# A minibinder against general stress protein 18

The binder covered a patch of *Bacillus subtilis* general stress protein 18 where loops and helices present aromatic rings among charged and polar side chains. It met this surface with its second and third helices. All structures and outcomes here were computed, not measured.

Target sequence: GKKIAVVLTYYFEDSEYTEPAKAFKEAGHELTVIEKEKGKTVKGKQGTAEVTVDASIDDVNSSDFDALLIPGGFSPDQLRADDRFVQFTKAFMTDKKPVFAICHGPQLLINAKALDGRKATGYTSIRVDMENAGADVVDKEVVVCQDQLVTSRTPDDIPAFNRESLALLEK

Starting binder: SELERALELVRRQVERGRVDRRVFRGLAEAAIPLIEGSKEGAELRKLMAQMFNAFDEGDNEGFGRAFRRFERLARRVLSQ

Backbone model:
């Protein structure tokens, strides 16, 4: 299985972590939840998911992982204010590793300056920001760019998001 | 306290009709210890989520309503 980094913090969109995580684990992949403080529990925006942080951002290197998952909610906006998460995210894009970003997840990619010339989607409210960052934004349930970047819009898109993300992980 | 300062900053901006992203983010971060450490944490988290949804949609009135409820509850918890 592949080693998947997950970056998330408080107020993440619950299903945008729990459903991909379930699907990826059932496929034999390993997830590491990365936040500021190892052992801390963070709760999702809906209050239905609680996640224990597996590693601090200070204690990981992107080279230890095969792919990156960025769930949405309020989490990506908080994370993009911290350059450690921005640089961690940027490294996956630079190294051409799979990146899976749903809903507000592309906010981290905006700050990483990794969307110029990329075809992508995201939550409605951030699409203009993605366009201003140079993305070719499309309104589809899932967009796969250059066999690397998988983006989706909302929790309703999770089945398509999981399908395309798993396809990349199994190559 | 850090939370009390964050509440004051957001309140002033709500009264002016526009809340800066950085200021709202500061409140969300400062509120985490109270949300984790109090019996009222679930309600505080719900109100924070309502503030985020309103902020994200540009709904200044909805943000103000959720914020006023959040501030009232947060200050009550802090006074205990």
């Amino acid at each position: 299985g592949k080693k998947i980094a997950v970056v998330l913090t408080y107020y993440f969109e619950d299903s945008e972590y729990t459903e991909p995580a379930k699907a990826f684990k059932e496929a034999g992949h390993e997830l590491t939840v990365i936040e500021k403080e190892k052992g801390k529990t963070v709760k999702g925006k809906q209050g239905t998911a609680e996640v224990t942080v597996d590693a601090s951002i200070d204690d990981v290197n992107s080279s230890d992982f095969d792919a990156l998952l960025i769930p949405g909610g309020f989490s990506p906006d908080q994370l993009r204010a911290d350059d450690r998460f921005v640089q961690f995210t940027k490294a996956f894009m630079t190294d051409k590793k799979p990146v899976f970003a749903i809903c507000h997840g592309p906010q981290l990619l905006i700050n990483a300056k990794a969307l110029d010339g990329r075809k992508a989607t995201g939550y409605t409210s951030i699409r203009v920001d993605m366009e201003n960052a140079g993305a070719d934004v499309v309104d589809k349930e899932v967009v796969v760019c250059q066999d690397q970047l998988v983006t989706s819009r909302t929790p309703d898109d999770i089945p398509a998001f999981n399908r395309e993300s798993l396809a990349l992980l199994e190559k | 306290s850090e939370l009390e300062r964050a509440l004051e900053l957001v309140r002033r901006q709500v009264e002016r009709g526009r809340v800066d992203r950085r200021v709202f983010r500061g409140l969300a971060e400062a509120a985490i210890p109270l949300i984790e450490g109090s019996k009222e944490g679930a309600e505080l988290r719900k109100l924070m989520a309502q503030m985020f949804n309103a902020f994200d949609e540009g709904d200044n009135e909805g943000f103000g309503r959720a914020f006023r409820r959040f501030e009232r509850l947060a200050r009550r918890v802090l006074s205990q």

Each mutant was made from, and compared with, the best design so far. Mutated residues belong to the binder, and their contact partners to the target.

## Helix 2 and the tyrosine loop

Glu29Gln replaced a salt bridge partner of target Lys36, and Ile32Val shortened a side chain resting on Tyr10. The mutant showed improved predicted binding and was carried forward. Gln29 only grazed Gln78, while Val32 touched both Tyr10 and Tyr11. Either the lost charge or the smaller side chain may have helped.

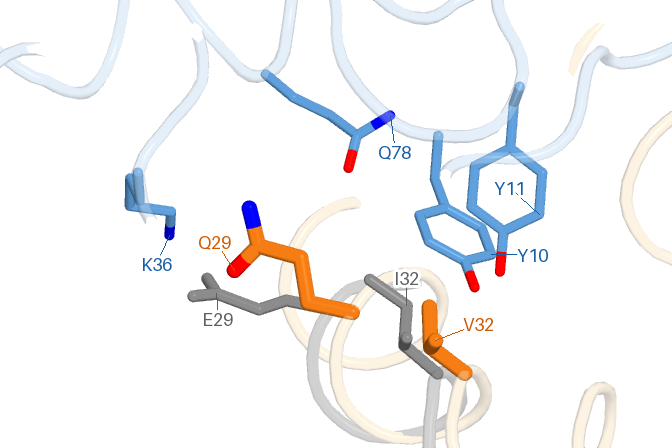
Ile32Val and Glu29Gln near target Tyr10, Tyr11, Lys36 and Gln78, with old side chains gray, new ones orange and target residues blue. Each close-up shows one of several predicted models, with close polar atoms joined by dashes; the text follows the consensus of the predictions, so the two can differ.

Ala28Met enlarged a residue lying against target Tyr11 and Phe74, and Val32Ile restored isoleucine at the tyrosine pair. This yielded a binder predicted to grip far less firmly. Both positions kept their partners, but binder Arg45 lost hydrogen bonds to the target backbone. Methionine may have been too bulky for so close an approach.

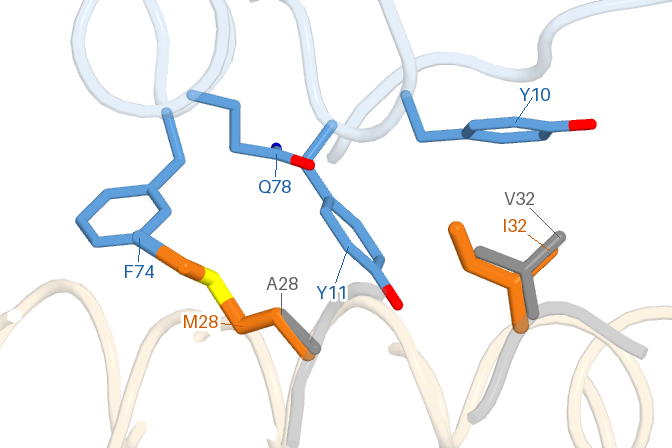
Ala28Met and Val32Ile with target Tyr10, Tyr11, Phe74 and Gln78.

## Around target Asp77 and Phe74

Arg21Asn replaced a helix 2 residue salt-bridged to target Asp77, and Glu57Gln altered one in helix 3 that brushed Tyr123. In this mutant, the modelled interaction was disfavoured. Asn21 hydrogen-bonded to Asp77, and Gln57 had no stable partner. Losing the charge pair was a plausible cost, though neither mutation was tested alone.

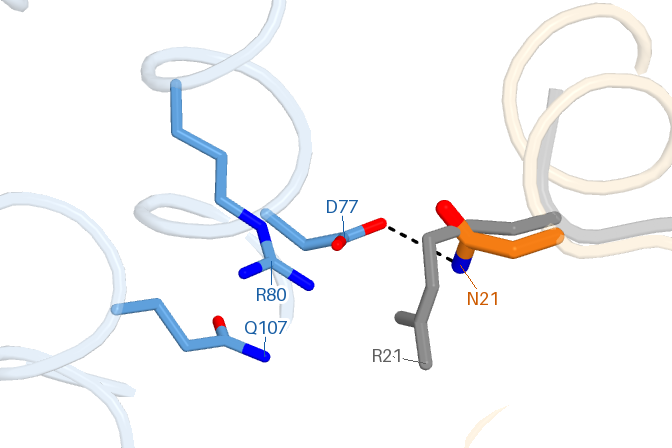
Arg21Asn with target Asp77, Arg80 and Gln107.

Phe24Ile removed a helix 2 ring that lay against target Phe74, and Ala49Gln lengthened a helix 3 residue touching Lys45. The mutant showed greatly reduced predicted binding. Both contacts persisted and Gln49 added a hydrogen bond to Gln46, but binder Phe52 shifted from Lys45 to Tyr11. Lost aromatic packing or crowding of the loop could have been responsible.

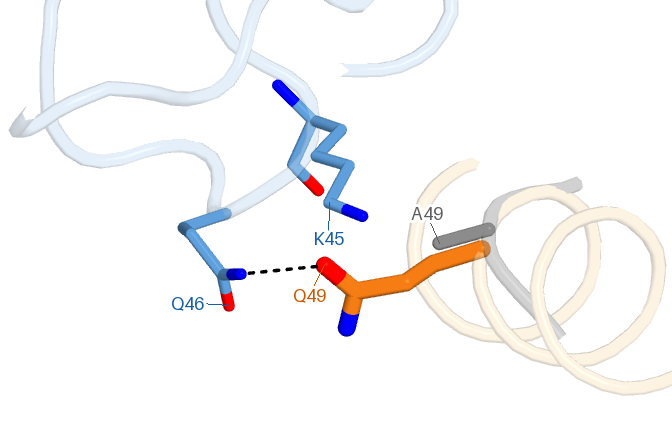
Ala49Gln with target Lys45 and Gln46.

Phe52Ile trimmed a helix 3 residue touching target Lys45, Gly73, Phe74 and His104, while Glu61Arg reversed a helix 4 charge that had no stable partner. The resulting binder was predicted to grip slightly more firmly, and both mutations were kept. Ile52 contacted Tyr11, Lys45 and Phe74, perhaps fitting better between the rings. Arg61 made no lasting contact, though an indirect effect remained possible.

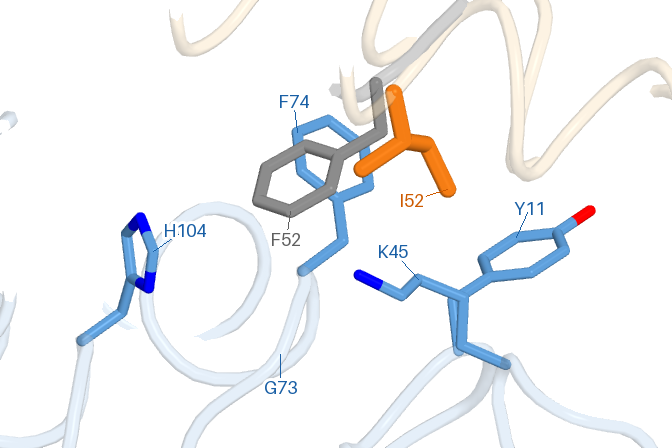
Phe52Ile with target Tyr11, Lys45, Gly73, Phe74 and His104.

Arg21Thr shortened the residue paired with target Asp77, alongside Val32Ile at Tyr10 and Tyr11. The computed interaction was disfavoured. Ile32 kept both tyrosines, but Thr21 hardly reached Asp77, and binder Arg25 lost its hydrogen bond to that residue's backbone. Threonine was probably too short to secure this edge.

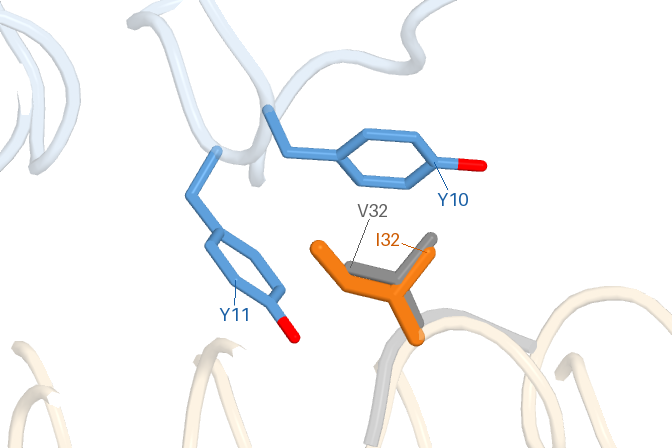
Val32Ile with target Tyr10 and Tyr11.

## The target's Lys43 and Asp77 flanks

Ala31Ser changed a helix 2 residue that skimmed target Tyr11, and Arg45Leu replaced a helix 3 residue lying against Lys43 and Gly47. The mutant showed slightly improved predicted binding and became the best design so far. Ser31 stayed peripheral, while Leu45 touched Tyr11 and Lys43. Leucine may have helped by covering the ring and removing a positive charge near the target's lysines.

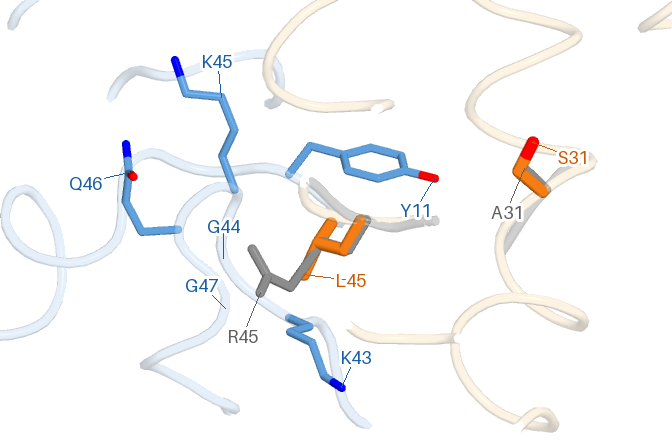
Arg45Leu and Ala31Ser with target Tyr11 and the stretch from Lys43 to Gly47.

Arg21Tyr put a ring in place of the charged partner of target Asp77, with Val32Ile again at the tyrosine pair. This gave a binder expected to grip about as firmly, and it was not kept. Tyr21 lay against Phe74 and Asp77 and hydrogen-bonded to the latter's backbone. These gains may have offset the salt bridges lost both here and at binder Arg25.

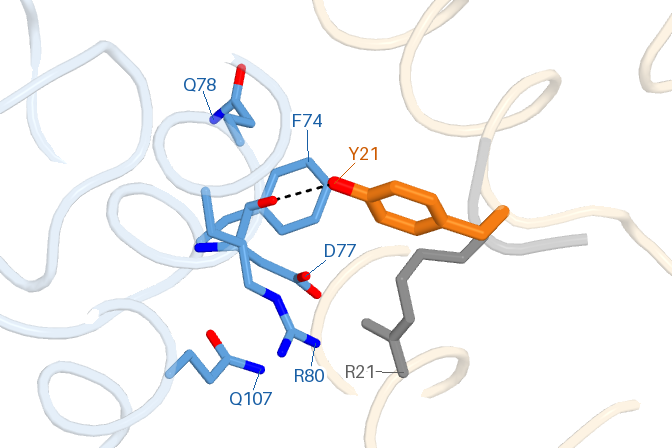
Arg21Tyr with target Phe74, Asp77, Gln78, Arg80 and Gln107.

## The aromatic centre and its polar rim

Ala28Met, facing target Tyr11 and Phe74, was combined with Asp56Val in helix 3, where aspartate hydrogen-bonded to His104 and Ser125. The modelled interaction was strongly disfavoured. Val56 touched Phe74, His104 and Tyr123 without those bonds. Met28 kept its partners, but binder Phe24, Val32 and Ile52 each lost packing, again suggesting crowding.

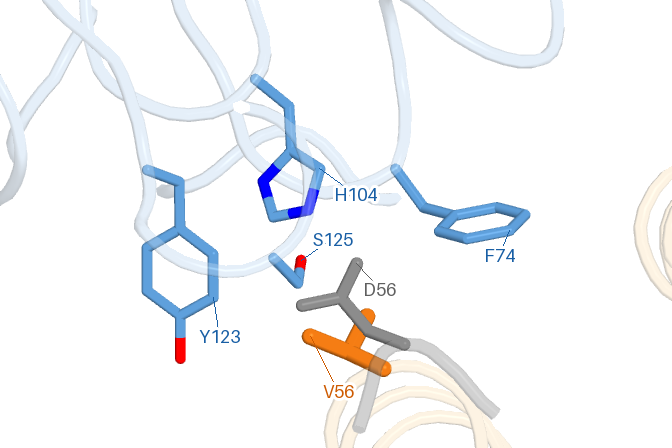
Asp56Val with target Phe74, His104, Tyr123 and Ser125.

Glu36Val replaced a helix 2 residue hydrogen-bonded to target Tyr10, and Met48Ile changed a helix 3 contact with Tyr11. The mutant showed essentially unchanged predicted binding and was set aside. Val36 scarcely reached Tyr10, while Ile48 still covered Tyr11. The hydrogen bond appeared dispensable, perhaps because water could replace it.

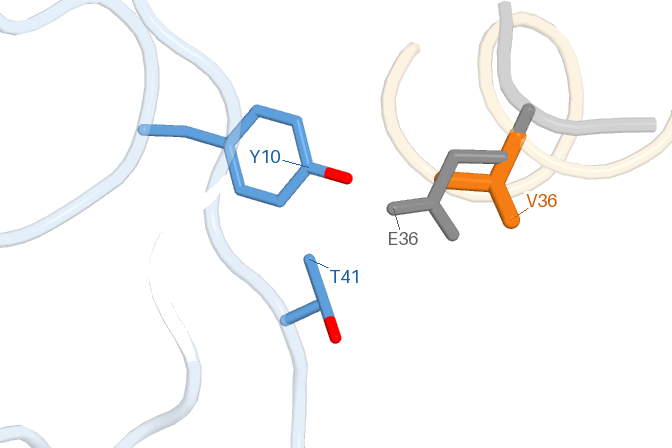
Glu36Val with target Tyr10 and Thr41.

Arg21His altered the salt bridge partner of target Asp77, and Asn53Trp replaced a helix 3 residue hydrogen-bonded to Lys45. They yielded a binder predicted to grip less firmly. His21 hydrogen-bonded to Asp77, whereas Trp53 left Lys45 and only brushed Tyr123. Other helix 3 contacts also disappeared, so tryptophan may have unsettled that helix, adding to the loss of the salt bridge.

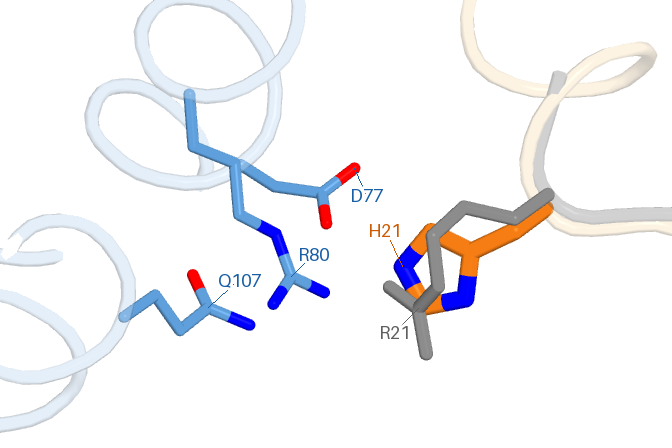
Arg21His with target Asp77, Arg80 and Gln107.

Arg25Lys changed a helix 2 residue that bonded to target Asp77 and touched Gln78 and Ala81, while Ala28Tyr added a ring facing Tyr11 and Phe74. The computed interaction was heavily disfavoured. Lys25 retained Asp77 and Gln78, and Tyr28 also reached Gln78, but binder Arg21 lost Asp77. The ring probably pushed helix 2 out of position.

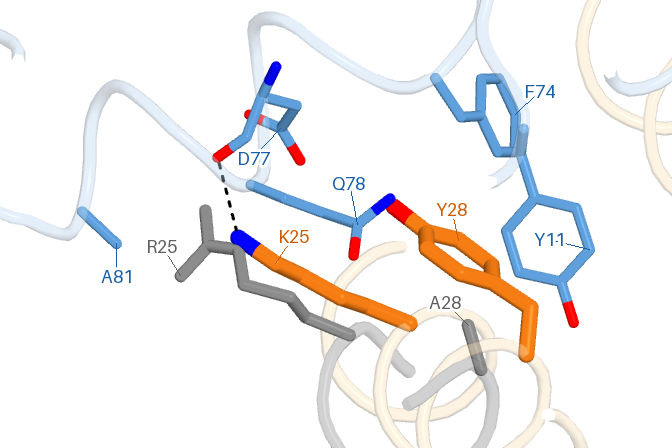
Arg25Lys and Ala28Tyr with target Tyr11, Phe74, Asp77, Gln78 and Ala81.

Ala28Trp placed a still larger ring against target Tyr11 and Phe74, and Glu57Val replaced a residue by then hydrogen-bonded to Tyr123. The mutant showed sharply reduced predicted binding. Trp28 spread onto Tyr10 and Gln78 but lost its backbone hydrogen bond to Tyr11, and Val57 had no stable partner. Binder Arg21, Phe24 and Arg25 lost packing, consistent with a wedge at position 28.

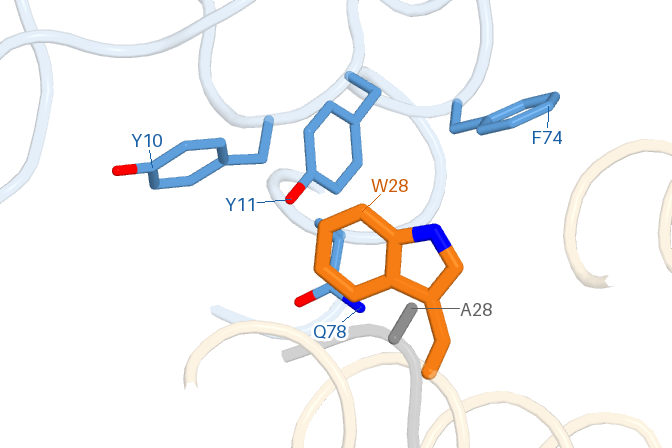
Ala28Trp with target Tyr10, Tyr11, Phe74 and Gln78.

Gln29Ser shortened a residue by then hydrogen-bonded to target Gln78, and Met48Arg introduced a charge where methionine rested on Tyr11. This binder was predicted to grip far less firmly. It could not be placed reliably on the target, so contacts offered no explanation. Burying an unpaired charge was one possible cause.

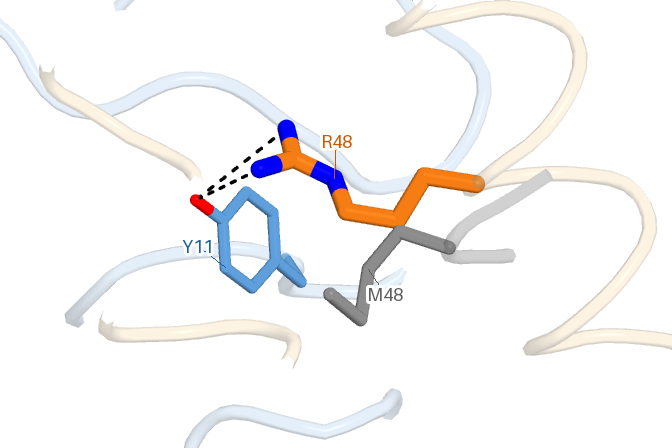
Met48Arg with target Tyr11.

Arg21Gln neutralised the partner of target Asp77, together with Val32Ile at Tyr10 and Tyr11. The modelled interaction was largely unaffected, and the mutant was not kept. Ile32 held both tyrosines, while Gln21 lay against Asp77 and hydrogen-bonded to it. A sufficiently long polar side chain could apparently stand in for arginine.

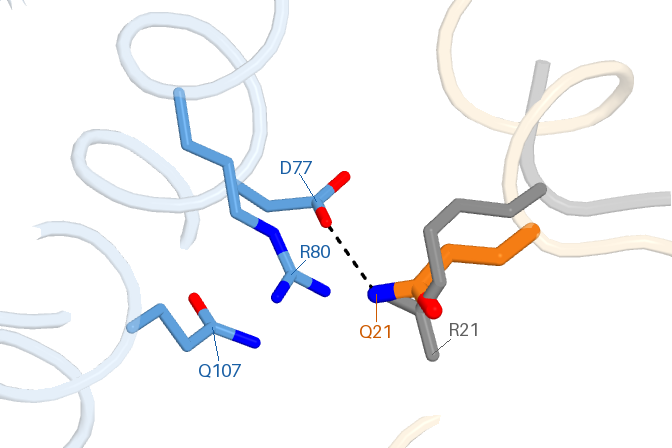
Arg21Gln with target Asp77, Arg80 and Gln107.

## The whole interface

The best design overall carried Glu29Gln, Ala31Ser, Ile32Val, Arg45Leu, Phe52Ile and Glu61Arg. Its predicted binding was far better than that of the starting binder, and its interface was modelled with confidence.

Final binder: SELERALELVRRQVERGRVDRRVFRGLAQASVPLIEGSKEGAELLKLMAQMINAFDEGDNRGFGRAFRRFERLARRVLSQ

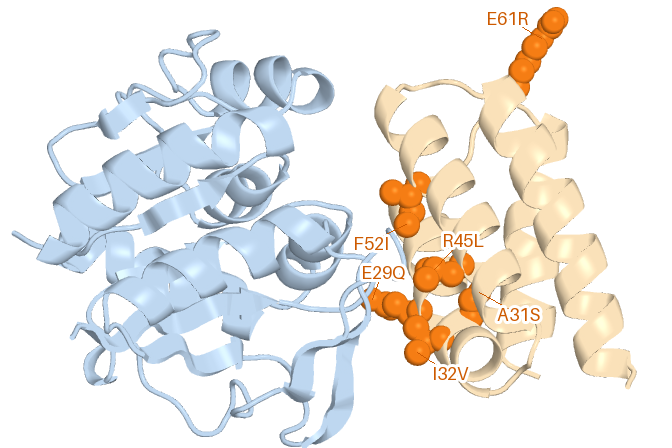
The final complex, with the target pale blue, the binder pale orange and side chains that differ from the start as orange spheres.

The predictions favoured a close hydrophobic cover over target Tyr10, Tyr11 and Phe74, supplied by binder Phe24, Ala28, Val32, Ile35, Leu45, Met48 and Ile52. The most consistent preference was for a small residue at position 28, since every mutant with methionine, tyrosine or tryptophan there fared far worse, although each carried a second mutation.

At the rim, they favoured binder Arg21 and Arg25 beside target Asp77, with glutamine or tyrosine tolerated at position 21. They also favoured keeping binder Gln29, Asn53 and Asp56 as hydrogen-bonding partners for target Gln78, Lys45, and His104 with Ser125, respectively. On the evidence of paired mutations, the changes to avoid were bulk at binder positions 28, 49 and 53, a short side chain at 21, loss of the ring at 24 and a positive charge at 48.